# Side-chain chemistry at a minibinder interface with the tail terminator

This site on the tail terminator poses a problem of mixed chemistry: a helical binder must cover exposed strands and neighbouring loops where charged, polar and nonpolar groups lie side by side. The starting design is an 80-residue minibinder. All structures and binding effects here are computed from modelled interfaces, not measured.

Target sequence: MSDVINVQAAVIGQLLDLLAAVPVFGDTVREDWVAGVLDAEDSDEPERLIILQEGDTVERDRSPGSVVEEWTVNIVPMARGRDAAQALREARLAIKRVLKGHKAGLTVPGLVRVDFPASAVRLPEPGRRWAYRAIPLQVSYSQQL

Starting binder: DREAQFEARLEELQAGIRENADDADETYQFFNLYFSALQLYARYAREQGETELARELLAEADRSFDRGPERYRELKRAAR

Predicted starting complex, target first:
Amino acid sequence: MSDVINVQAAVIGQLLDLLAAVPVFGDTVREDWVAGVLDAEDSDEPERLIILQEGDTVERDRSPGSVVEEWTVNIVPMARGRDAAQALREARLAIKRVLKGHKAGLTVPGLVRVDFPASAVRLPEPGRRWAYRAIPLQVSYSQQL
Amino acid sequence: DREAQFEARLEELQAGIRENADDADETYQFFNLYFSALQLYARYAREQGETELARELLAEADRSFDRGPERYRELKRAAR
């Protein structure tokens, strides 16, 4: 019996485990939509958390039996309440420190490359409860078919 | 032609945004995909030495990240 590893599923699993080590923000790390957190009542969410939100996948190469794909996973630290902007600057560094290893510390078979491109920054505006930053992680990998 | 593939994908995602403008979940997802596609294209552009193109794509990505969540909240609140 041949077991094909789903690279995307394995990457998500490893990221959830690694990001749990981020001080405070790592107490709550989950796959979700940023919009869901923004719409939630304050009592339903902690003041600090990390959302993993999948982005696009692009097929780069194709061979019989495998494809090479490029994929984005958005790591989104979110903060509300006092000192949110400073907390997010600290979270950004802590996330990169947790993921400082070769290929961001990921060990999934088939990984070719892992990069942190330029991040999107959203500054808090008057009247907003939440501040957040998008930290894209770009993953290139070979997926067996 | 990798550049043409990236351009076609961006156009497809922009069409998805327009076609699904009143569906909170679909609009949010298309904006998220659009943001990510811009980031992937920007990496490719940078690797090709197209520094100005990469900067433009990243600037558009930065402007795009909040549009999905903002539209999602608008549609969800209007439905209440």

Each variant edits the parent sequence, the best binder design so far, and is compared with it.

## 1. Y28->G and F65->I

Binder Y28 lies against target W33 and A35 and hydrogen-bonds to target Q53 and the V34 backbone, while binder F65 rests on target Y132 and A134. Replacing both is expected to reduce affinity sharply. No reliable pose emerges; lost aromatic packing is a plausible cause.

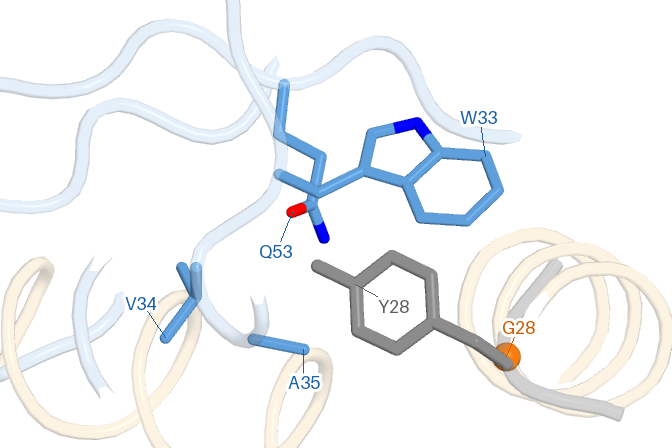
Y28->G laid onto the parent pose, with the old side chain gray, the new residue orange and target W33, V34, A35 and Q53 blue. Throughout, dashed lines are the polar contacts of just the one model drawn; some don't hold up in repeat predictions, and the text doesn't count them.

## 2. N32->I and F65->V

Binder N32 hydrogen-bonds to target Q53, N74 and the E54 backbone, and binder F65 covers target Y132 and A134. This variant comes out far behind in the prediction. Its placement is uncertain, but isoleucine cannot supply the amide's hydrogen bonds, which may contribute.

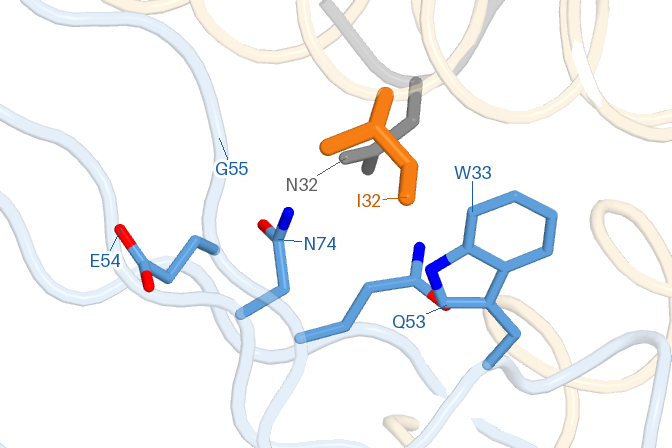
N32->I overlaid on the parent pose near target Q53, E54 and N74.

## 3. Q39->N, D62->A and D66->E

Binder Q39 contacts target P136 and Q138, binder D62 grazes target A120, and binder D66 bonds with target R122 and Y132. Predicted affinity is essentially unchanged, and the parent sequence stays. The new residues make only glancing contacts, suggesting that the old ones are dispensable here.

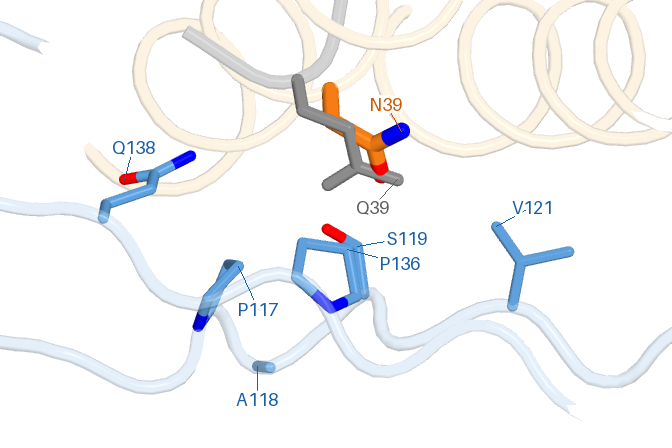
Q39->N beside target P136 and Q138.

## 4. Y28->I, R43->Y and R80->H

Binder Y28 sits against target W33, A35 and Q53. Binder R43 forms salt bridges with target E70 and D115, as binder R80 does with target D39. The modelled interface deteriorates severely. No dependable pose remains, possibly because both ring packing and charge pairing are removed.

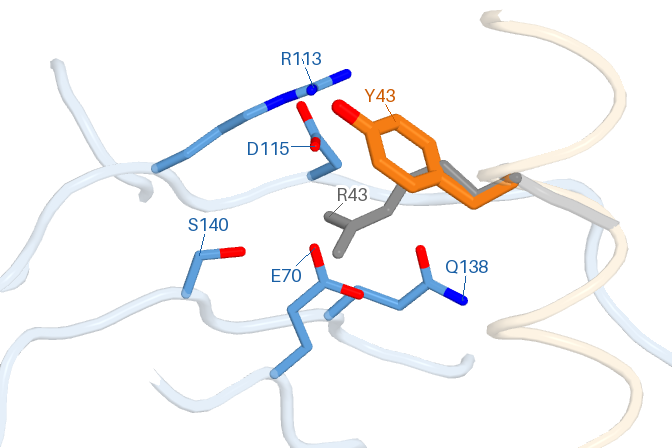
R43->Y overlaid on the parent pose near target E70, R113 and D115.

## 5. S36->D and Q39->M

Binder S36 nestles against target G55, D56 and T72, while binder Q39 meets target P136 and Q138. The pair of edits is expected to reduce affinity. The geometry is unresolved, though a new carboxylate could repel target D56.

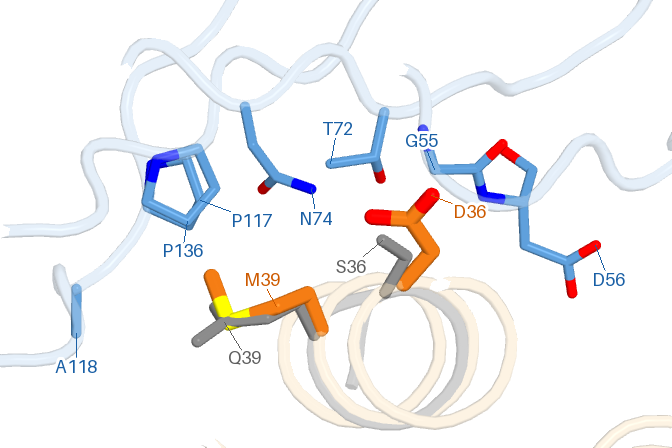
S36->D and Q39->M overlaid on the parent pose near target D56, T72 and P136.

## 6. R9->N and D62->I

Binder R9 forms a salt bridge with target D56, whereas binder D62 only brushes target A120. In the prediction, the variant falls behind. It has no trustworthy pose, but losing the positive partner of target D56 is a likely cost.

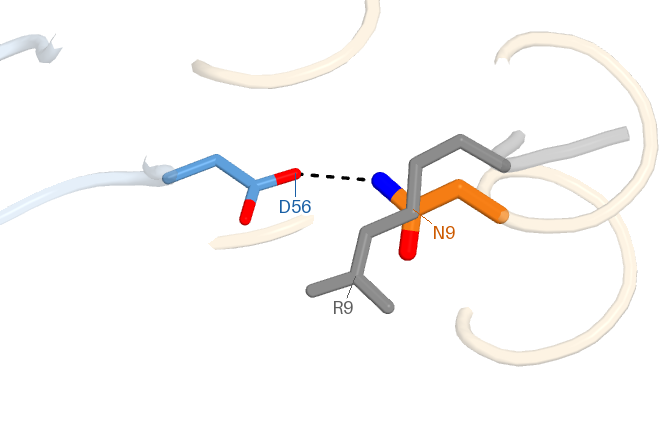
R9->N beside target D56.

## 7. F6->L and P69->I

Binder F6 skims target E70, and binder P69 rests on target A35. The modelled interface improves greatly, and both edits enter the parent sequence. Binder L6 makes no persistent contact, while binder I69 reaches target L38 and Y132. Isoleucine probably fits this nonpolar patch well, although its effect is not isolated.

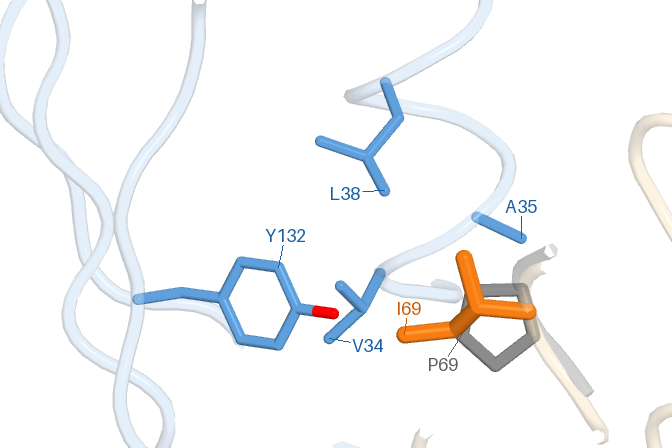
P69->I among target V34, A35, L38 and Y132.

## 8. Y28->W, N32->H and A37->Q

Binder Y28 and N32 hydrogen-bond to target Q53 and nearby backbone, and binder A37 lightly touches target D56. A large loss of affinity is predicted. The binder cannot be placed reliably; the bulkier side chains may disrupt closely spaced hydrogen bonds.

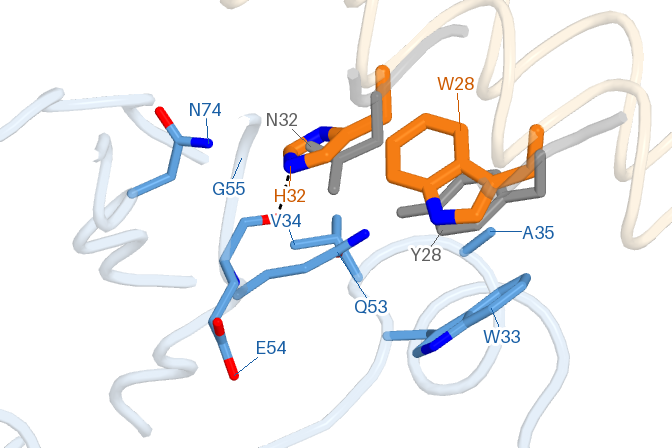
Y28->W and N32->H near target W33, Q53 and N74.

## 9. S36->T, E47->D and I69->Q

Binder S36 lies against target G55, D56 and T72, binder E47 pairs with target R113, and binder I69 covers target L38 and Y132. The prediction puts this variant far behind. Without a settled pose, crowding at binder position 36 and polarity at 69 remain only possible explanations.

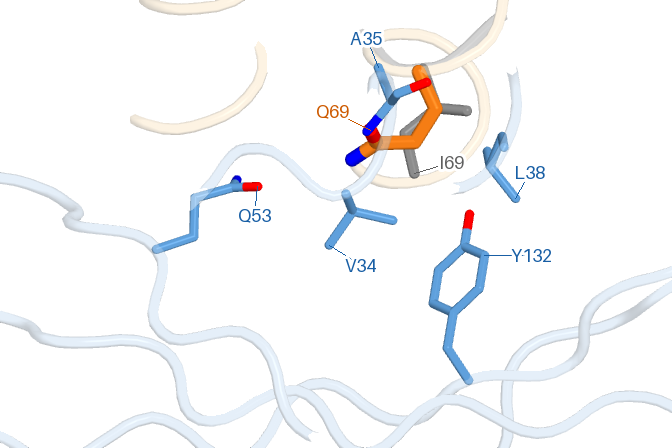
I69->Q near target L38 and Y132.

## 10. L6->F, L40->I and I69->L

Binder L6 has no stable partner, binder L40 meets target V58 and E70, and binder I69 meets target L38 and Y132. The modelled interface deteriorates. Binder F6 grazes target V58, and binder I40 and L69 keep the old partners. The latter also spreads onto target V34 and A35, whose backbone hydrogen bonds to binder Y28 disappear, perhaps outweighing the added packing.

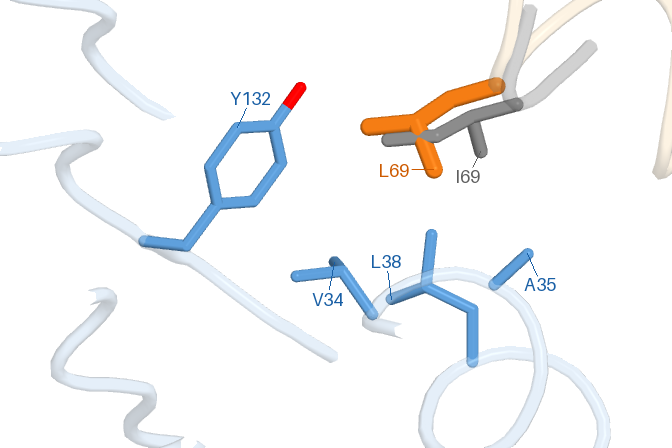
I69->L among target V34, A35, L38 and Y132.

## 11. Y44->R, F65->Y and K76->N

Binder Y44 lacks a consistent contact, binder F65 lies on target Y132 and A134, and binder K76 brushes target D39. Together the edits are expected to reduce affinity greatly. No clear pose results; burying a hydroxyl at binder position 65 is one possible penalty.

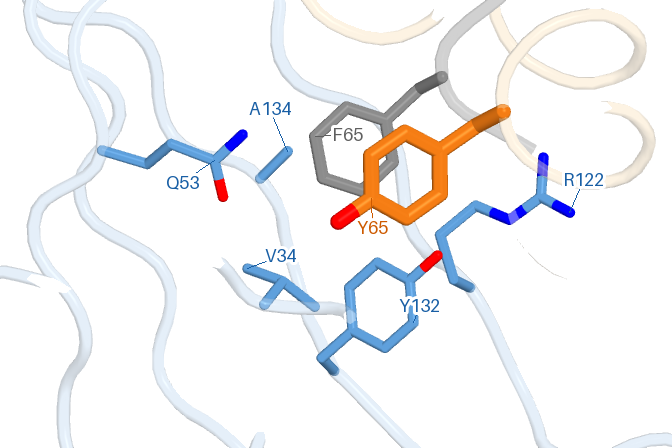
F65->Y near target V34, Y132 and A134.

## 12. D66->I and I69->F

Binder D66 now only grazes target Y132, while binder I69 fits against target L38 and Y132. The variant comes out behind in the prediction. Binder I66 scarcely reaches target R122, and binder F69 trades target Y132 for A35. The ring may be too bulky, since binder Y28 also loses its hydrogen bond to target V34.

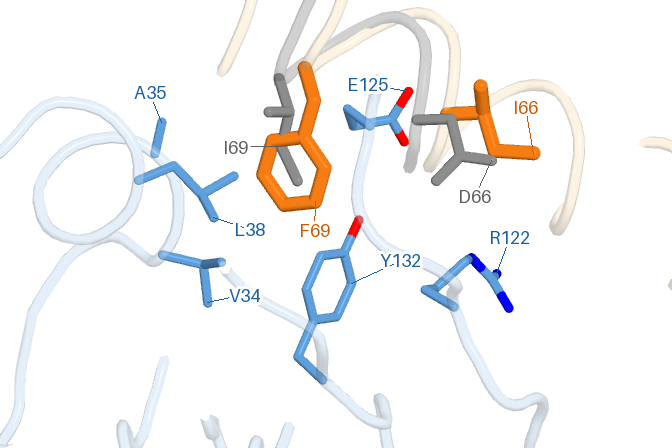
I69->F and D66->I near target A35, L38, R122 and Y132.

## 13. D62->Y, D66->V and Y72->W

Binder D62 contacts target V121, binder D66 skims target Y132, and binder Y72 covers target W33 and A35. Predicted affinity holds about level, so the edits are dropped. Binder Y62 extends along target V121 to P124, binder V66 brushes target L123, and binder W72 leaves target W33 for G36 and D39. Gains and losses may cancel.

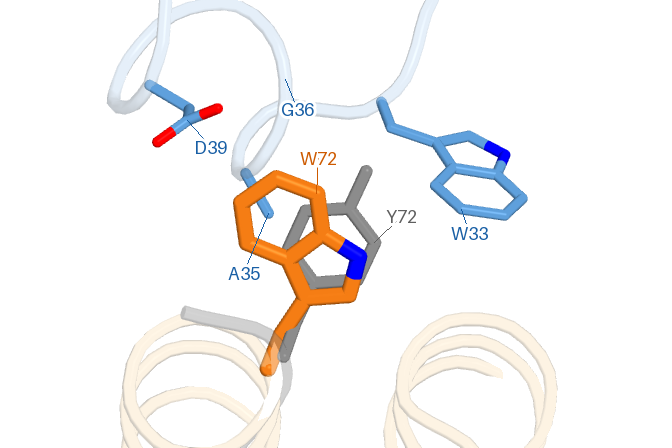
Y72->W near target W33, A35, G36 and D39.

## 14. E47->D, D66->E and R73->L

Binder E47 pairs with target R113, and binder D66 just reaches target Y132. Binder R73 pairs with target D39 but sits near positive target R129. These edits are expected to enhance affinity greatly, and all are carried forward.

Binder D47 keeps its salt bridge. Binder E66 bridges target R122 and R128 and hydrogen-bonds to target Y132, despite nearby target E125, while binder L73 lies against target L38 and D39. Longer reach and relieved repulsion probably cooperate, since E66 did not make these bridges in variant 3.

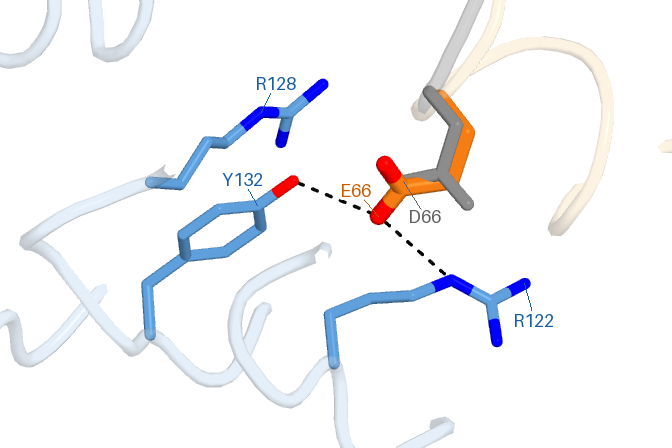
D66->E with target R122, R128 and Y132.

## 15. R2->Y, F35->Q and Q39->N

Binder R2 pairs with target E70 but lies against positive target R60. Binder F35 covers target N74 and P136, and binder Q39 contacts target P136 and Q138. The variant comes out ahead in the prediction and becomes the parent sequence.

Binder Y2 rests on target R60 and E70, binder Q35 hydrogen-bonds to target N74, and binder N39 preserves the earlier contacts. Binder S36 gains hydrogen bonds to target T72 and the D56 backbone. Better polar matching may explain the joint gain.

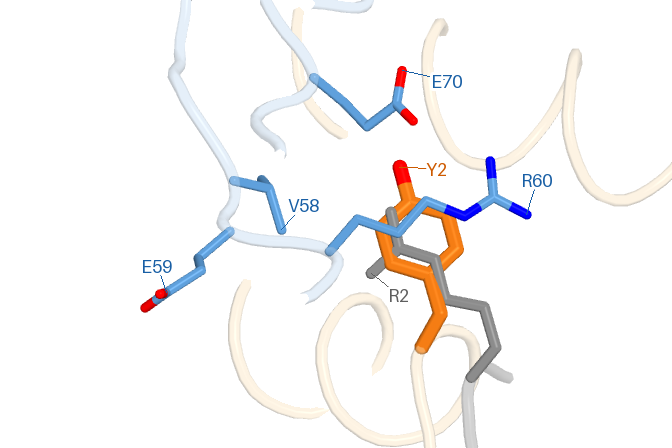
R2->Y beside target R60 and E70.

## 16. R9->F, L13->V and K76->S

Binder R9 pairs with target D56, which binder L13 grazes, and binder K76 skims target D39. The modelled interface deteriorates markedly. Binder V13 loses contact and S76 remains marginal. Binder F9 covers target D56 without balancing its charge, a likely penalty consistent with variant 6.

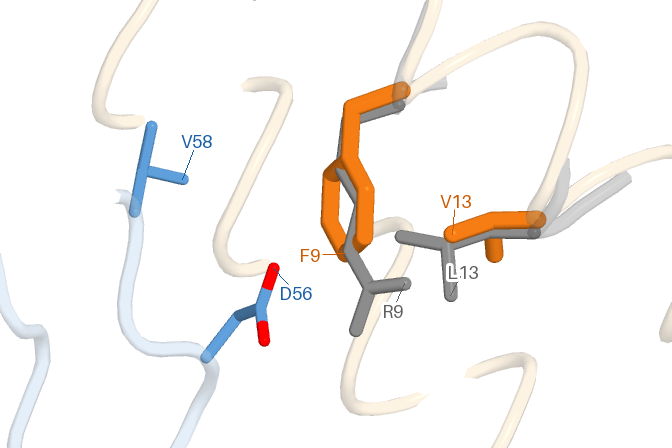
R9->F and L13->V near target D56 and V58.

## 17. Y28->I, L33->R and A37->H

Binder Y28 hydrogen-bonds to target Q53 and the V34 and A35 backbone. Binder L33 and, faintly, A37 touch target D56. Affinity is predicted to fall steeply. Binder I28 retains only packing against target W33, binder R33 meets target D56 without a salt bridge, and binder H37 finds no lasting partner. Losing the tyrosine's network probably contributes.

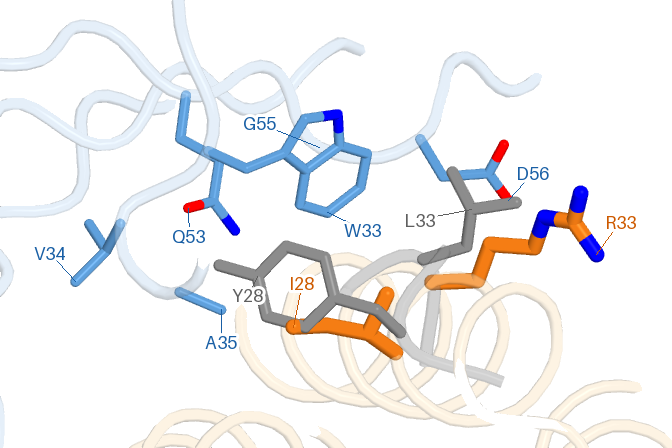
Y28->I and L33->R near target W33, Q53 and D56.

## What the target wants from a binder

The best design is variant 15, which includes the edits of variants 7 and 14 and comes out far ahead of the start in the prediction.

Final binder: DYEAQLEARLEELQAGIRENADDADETYQFFNLYQSALNLYARYARDQGETELARELLAEADRSFERGIERYLELKRAAR

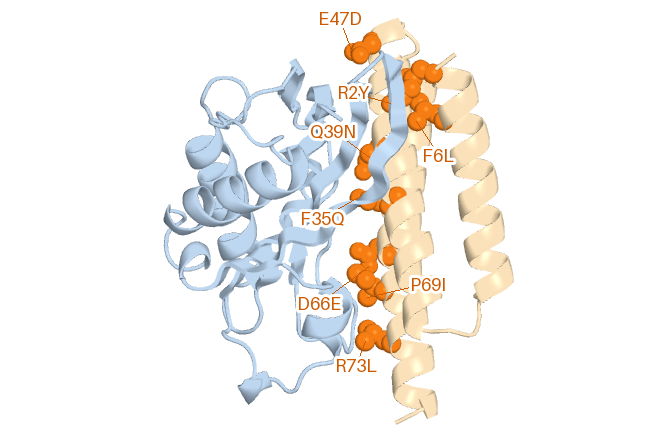
The final complex, with the target pale blue, the binder pale orange and side chains that differ from the start as orange spheres.

Because edits always came in groups, preferences at single positions are inferences. Along the target's strands, the predictions favor hydrogen-bonding side chains: binder Y28, amides at 32 and 35, and a small serine at 36. Around target V34, L38 and Y132, they favor nonpolar packing from binder F65, I69 and L73.

The predictions also favor matched charges: binder R9 opposite target D56, binder R43 opposite target E70 and D115, a binder acid at 47 opposite target R113, and binder E66 opposite target R122 and R128. Beside target R60, they lean toward neutral binder Y2.

They argue against replacing binder R9, Y28, N32 or F65, enlarging S36, or exchanging I69 for a polar, bulkier or differently branched residue.